Editing a nanobody against an RCK N-terminal domain-containing protein

The target, a Nitrobacteraceae protein with an RCK N-terminal domain (possibly just one domain of it), reads: MIVTEVQDQAIAARIALIVGADRFDQLFQAVRFDELDGDILYVYARDEDSAAEMEDEFALHISIVASKILDRQINVVLVLPRQLMKSDL

The starting nanobody, numbered sequentially rather than by an antibody scheme, reads: QVQLVESGGGLVQVGGSLRLSCVVSGSKYPLRYVGWYRQAPGKRREMVADIFSNGVTKYAGSVKGRFTISRDNAKKTSYLQMNNVKPEDTGVYYCRLIRFGDYWGQGTQVTVSS

In silico complex, binder last:
Amino acid sequence: MIVTEVQDQAIAARIALIVGADRFDQLFQAVRFDELDGDILYVYARDEDSAAEMEDEFALHISIVASKILDRQINVVLVLPRQLMKSDL
Amino acid sequence: QVQLVESGGGLVQVGGSLRLSCVVSGSKYPLRYVGWYRQAPGKRREMVADIFSNGVTKYAGSVKGRFTISRDNAKKTSYLQMNNVKPEDTGVYYCRLIRFGDYWGQGTQVTVSS
């Protein structure tokens, strides 16, 4: 399923409440919760370092929040740099 | 520069076993997602196995129960153990890494003969 803009914003808002505004602005700036393919949630972060940290530190938080908002089982959160959303950037 | 080198391909008899390796160089980070794909002549490249950062694995239905993906971050290497191989497993096998970009190895040929 494609995550709608409203769902993406809802997930982001809940994550911001959990991690705090300063941390959210540092790490989750320009984040896109993009697609749920089976039980894999695709998330795009600003850059490779943000993606790595987001996946390493917050994958479980993201899965719990997104599962509730999307009403779907999420077993994997895959966080990639935003440049990979547009092939060959 | 990140480079992926597959090895371990070759000729294997039906019902036999083969272990493929994918060595990653040029990355200071541990392996997270690793995928293995294959392409037979005249066919599209297809997913065979994925391993994710949390250790979850996923397999194409055609190889489930016969193939096993693993990862050894001490060696920056992913393995694909192929057991009970079938003629339809013939093809070029590629490993895939997603980090700064979408990286693929050059592939290793696997040929299953009767």

The site combines an acidic helical face (target E48, D49, E55 and D56, around A52) with hydrophobic strand residues (I40, V76, L78 and L80). Target D39, N75, Q83 and L84 lie around it. The binder meets the helical face with Y29 and R32 of CDR1, lays CDR2 against the strands, and brings CDR3 to target E48 and L80. All structures and binding effects here are computed estimates that experiments would have to confirm.

Each candidate is built on and compared with the best design so far, the reference. We begin with S53P and F100A, and the predicted effect on binding is about nil. In CDR2, proline trades serine's hydrogen bond to target E55 for packing against E55 and L78. In CDR3, alanine still touches target E48 and forms backbone hydrogen bonds to E48 and Q83, while binder R32 gains a salt bridge to E55. Gains and losses may cancel, and the starting design remains the reference.

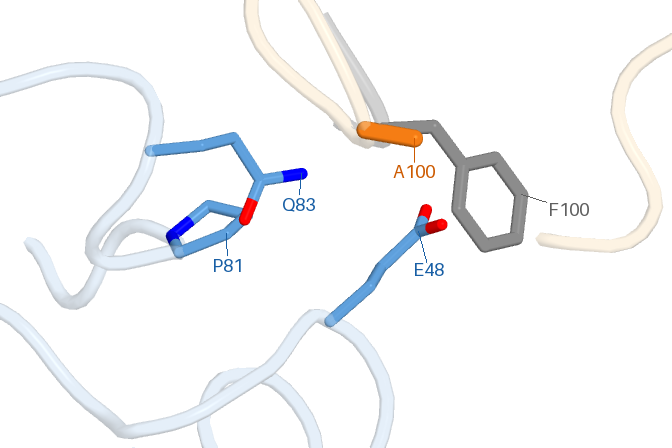
F100A beside target E48, P81 and Q83, with the old side chain gray, the new one orange and target residues blue, as in all the close-ups. Dashes in these pictures mark polar contacts in a single prediction; the text counts only contacts that most of the models share.

Next to the reference, the Y33V and F52W variant is predicted to bind far worse, with no reliable placement on the target. Binder Y33 only grazes target L78, but F52 rests on I40, V76 and L78. Tryptophan may be too large for that patch, or shrinking Y33 may unsettle the binder's own surface. We keep neither.

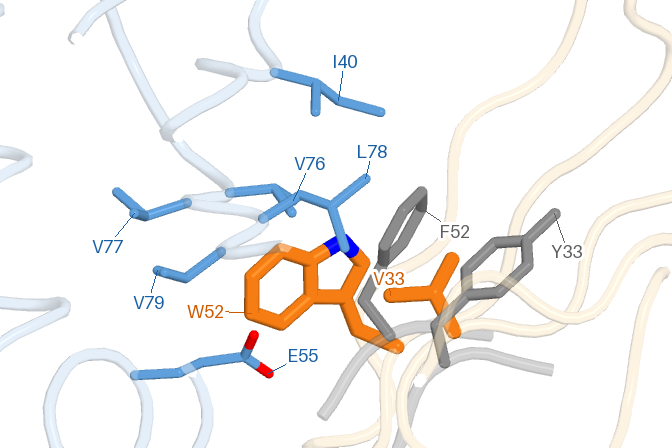
F52W and Y33V near target I40, V76 and L78.

S53V with G101A is expected to leave binding essentially unchanged. Valine replaces the hydrogen bond to target E55 with packing, and binder R32 adds contacts with E55 and the A52 backbone. Alanine at 101, like glycine, only brushes target L84. The serine hydrogen bond again looks replaceable, and the reference stands.

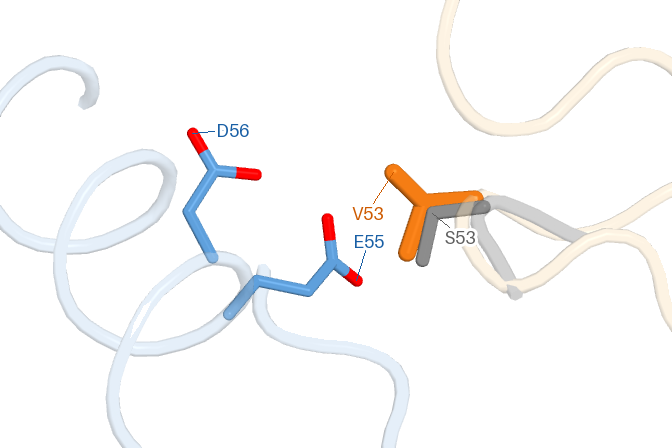
S53V beside target E55 and D56.

For I98L with G101Y, the prediction is much stronger binding. Leucine lies against target L80 as isoleucine does, tyrosine lightly touches Q83 as well as L84, and binder F100 gains a backbone hydrogen bond to E48. These modest differences hardly explain so large a gain. CDR3 may be better seated, though neither edit can take the credit alone. The pair becomes the reference.

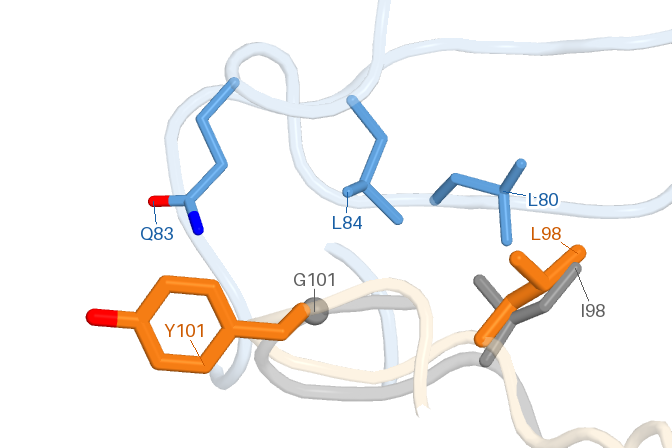
I98L and G101Y beside target L80, Q83 and L84.

Compared with that design, the N54W and V56L variant is modelled to bind far worse, and its position on the target becomes uncertain. In the reference, binder N54 hydrogen-bonds to the backbone of target N75 and binder V56 sits against V76. Enlarging both probably crowds CDR2 against the strand, so we drop them.

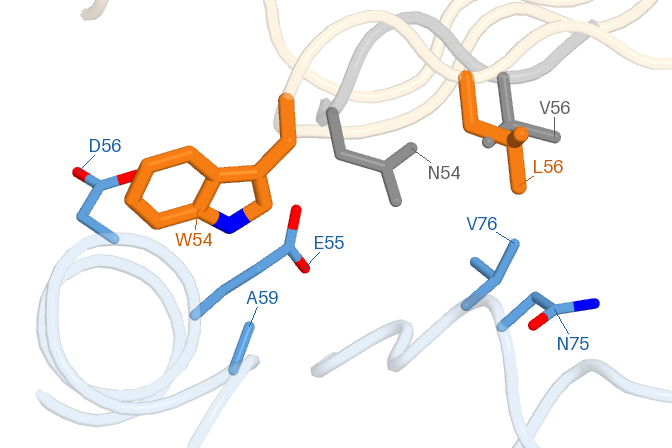
N54W and V56L near target E55, N75 and V76.

V56T alone is predicted to weaken binding. Threonine has nearly valine's shape and still contacts target V76, but swaps a methyl for a hydroxyl. The likely cost is a polar group against a hydrophobic surface. Valine stays.

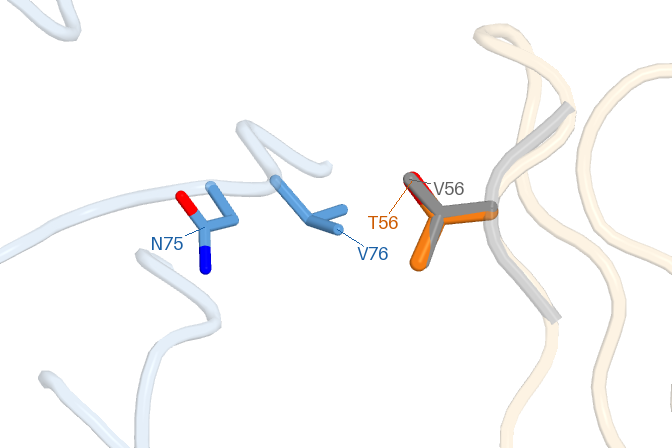
V56T beside target N75 and V76.

With Y29F and R99I, the computed result is weaker binding. Phenylalanine lies against target E48 and A52 but lacks the hydroxyl that bonds to D49. Isoleucine gives up the salt bridge to E48 and only skims E48, P81 and L84, and binder F100 loses its backbone bond to E48. Removing polar partners from these carboxylates plausibly explains the decline. Neither edit is kept.

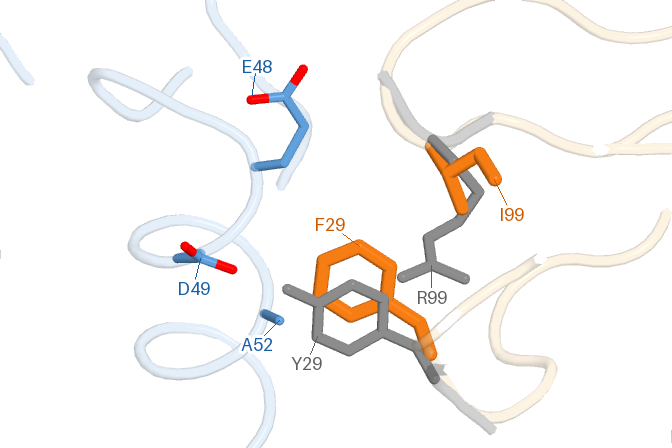
Y29F and R99I near target E48, D49 and A52.

Against the reference, the Y29K and K58N variant is expected to bind far worse. Lysine at 29 forms a salt bridge with target D49 but loses tyrosine's packing on E48. Asparagine at 58, shorter and neutral, loses the salt bridge to target D39 and most of the contact with I40. Binder R32 gains a bridge to E55, yet the new charge pairs apparently cannot cover the losses. The reference holds.

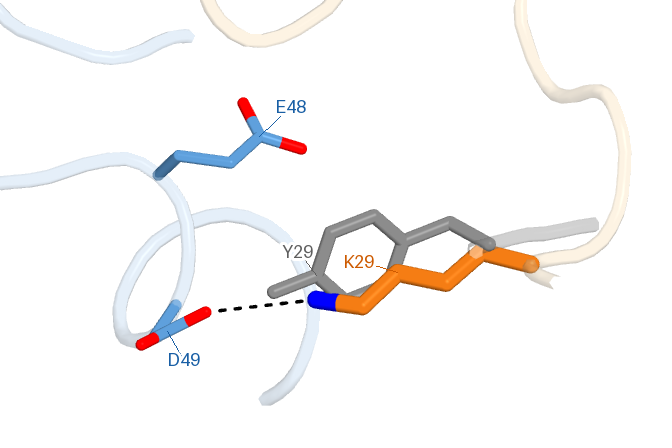
Y29K beside target E48 and D49.

L98I with F100M weakens predicted binding. The restored isoleucine still meets target L80. Methionine touches E48 and Q83 and keeps the backbone bond to Q83, but not the one to E48. That bond appeared when L98 and Y101 came in, which hints that it reflects a favorable loop position. We discard both edits without knowing which costs more.

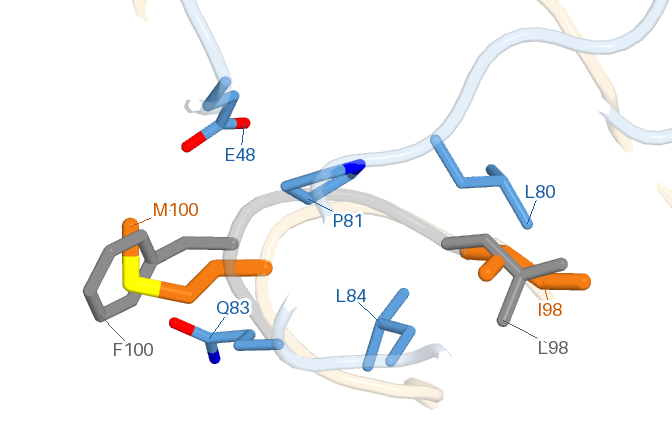
F100M and L98I near target E48, L80, Q83 and L84.

For S53G with F100S, the prediction is a large loss of binding, with no trustworthy arrangement of the complex. Glycine removes the side chain that contacts target E55 and may loosen CDR2. Serine removes the ring lying against target Q83. This candidate cannot separate the two effects, and we set it aside.

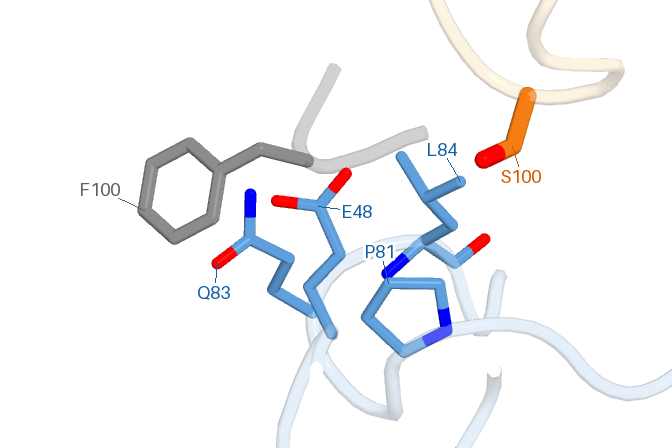
F100S near target E48, P81, Q83 and L84, with the variant laid onto the earlier design's pose.

Next to the reference, the Y29R and F100S variant is modelled to bind better. Arginine keeps tyrosine's packing on target E48 and forms salt bridges to both E48 and D49, a combination lysine did not achieve. Serine retains the backbone bond to E48 and adds a side-chain hydrogen bond, although the Q83 contacts go. Binder R32 engages E55, while R99 loses its bridge to E48. Since serine is acceptable here, suspicion for the previous result falls on S53G, unless R29 is compensating. Both edits enter the reference.

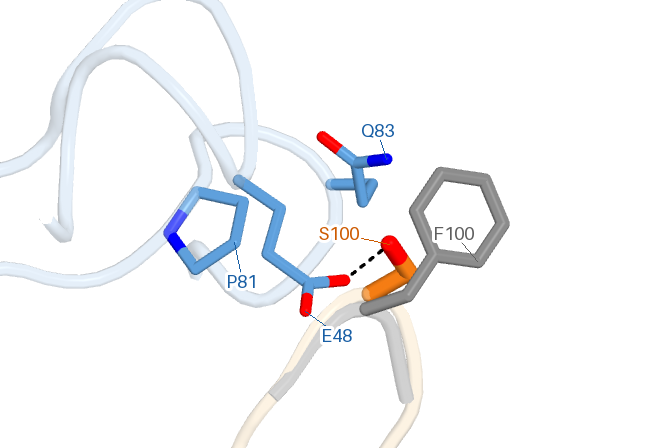
F100S beside target E48, P81 and Q83.

R32W with Y33E is predicted to weaken binding severely, leaving no dependable binding orientation. Binder R32 lies across target A52 and E55 and pairs with E55 and D56. Tryptophan cannot replace those salt bridges, and glutamate at 33 brings negative charge near target L78 and an already acidic face. Either could be responsible, and neither is kept.

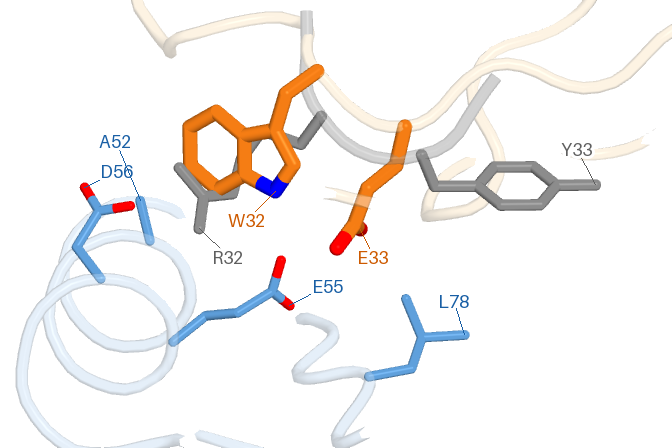
R32W and Y33E near target A52, E55, D56 and L78, with the variant laid onto the earlier design's pose.

For V56A with S100Y, the computed result is reduced binding. Alanine scarcely reaches target V76. Tyrosine keeps the backbone bond to E48 but trades serine's side-chain bond for packing and a hydrogen bond at Q83. Given the threonine result, lost hydrophobic contact at binder position 56 is a reasonable suspect. The reference is unchanged.

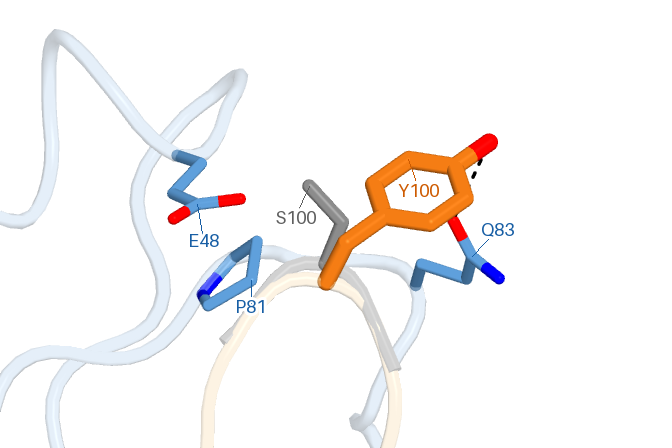
S100Y beside target E48, P81 and Q83.

Relative to the reference, the R99G variant is expected to bind better. Binder R99 by now rests against target E48 without a salt bridge, and glycine makes only glancing contact with E48, P81 and L84. The other arginines rearrange: R32 exchanges its bridge to target D56 for one to E48, and R29 leaves E48 to lie against D49 and A52. Removing a now redundant arginine may relieve crowding and repulsion, a different setting from R99I, which broke an existing bridge. G99 is carried forward.

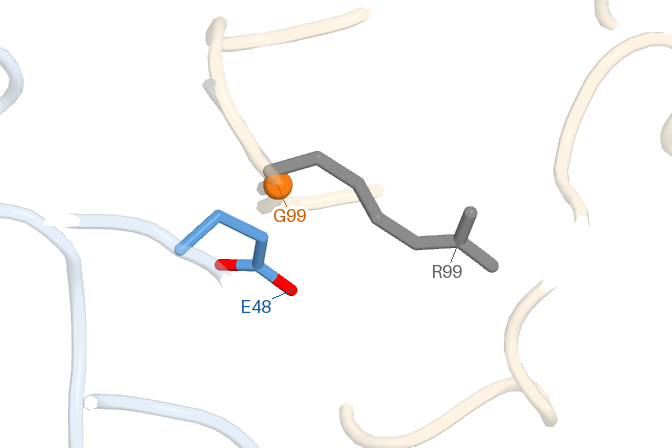
R99G beside target E48.

R32K weakens predicted binding greatly. Lysine keeps the contacts with target E55 and the hydrogen bond to the V79 backbone, but loses the E48 salt bridge and the packing on A52. Binder L98 also loses contact with target L84. Charge alone is insufficient, probably because arginine's broad guanidinium group can span partners that a single amine cannot. R32 stays.

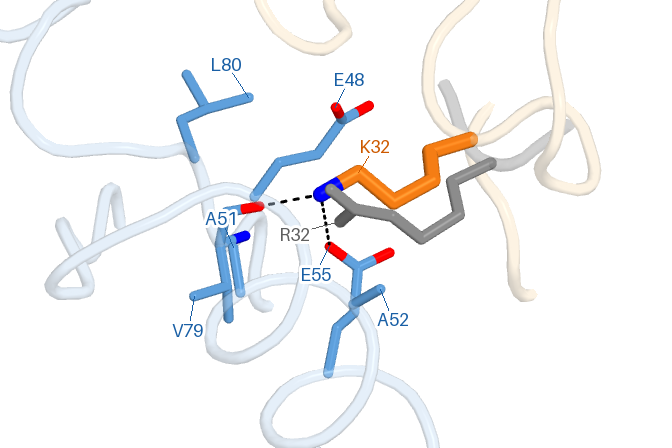
R32K among target E48, A52, E55 and V79.

For S53K, the prediction is no real change in binding. Lysine still lies against target E55 and trades the hydrogen bond there for a salt bridge to D56. The trade appears even, consistent with the tolerance of proline and valine at this position, so serine remains.

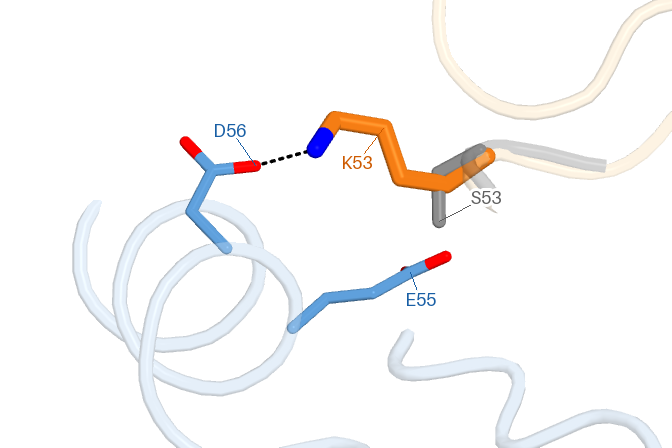
S53K beside target E55 and D56.

The best design overall carries Y29R, I98L, R99G, F100S and G101Y. It has a confidently modelled interface and is predicted to bind far better than the start: QVQLVESGGGLVQVGGSLRLSCVVSGSKRPLRYVGWYRQAPGKRREMVADIFSNGVTKYAGSVKGRFTISRDNAKKTSYLQMNNVKPEDTGVYYCRLLGSYDYWGQGTQVTVSS

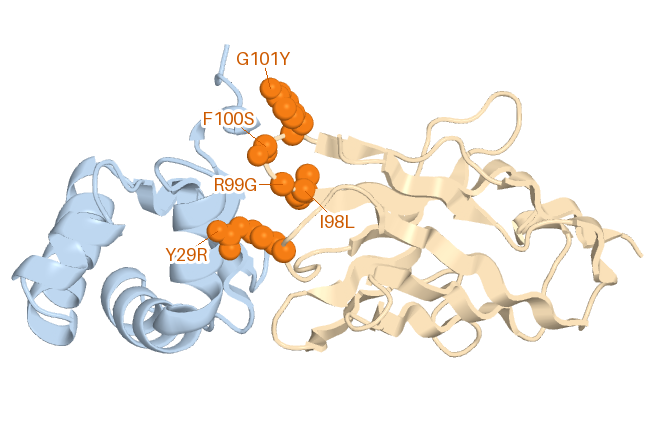
The final complex, with the target pale blue, the binder pale orange and side chains that differ from the start as orange spheres.

On the acidic helical face, the predictions favor well-placed arginines over sheer positive charge. Binder R32 spans target E48 and E55, and R29 pairs with D49. With those in place, glycine at 99 is preferred to another arginine. Lysine is a poor substitute at 32.

Along the strands, they favor keeping binder F52 on target I40, V76 and L78, and a hydrophobic valine at 56 against V76. Binder N54 bonds to the N75 backbone and K58 pairs with D39, though neither was edited alone. In CDR3, the favored arrangement puts L98 against target L80 and L84, together with Y101 and a small S100 whose backbone bonds to Q83. Binder position 53 accepts varied side chains. The predictions argue against a polar group at 56 and, less certainly because these came as paired edits, against glycine at 53, acid at 33, a shortened side chain at 56 or 58, and tryptophan at 32, 52 or 54.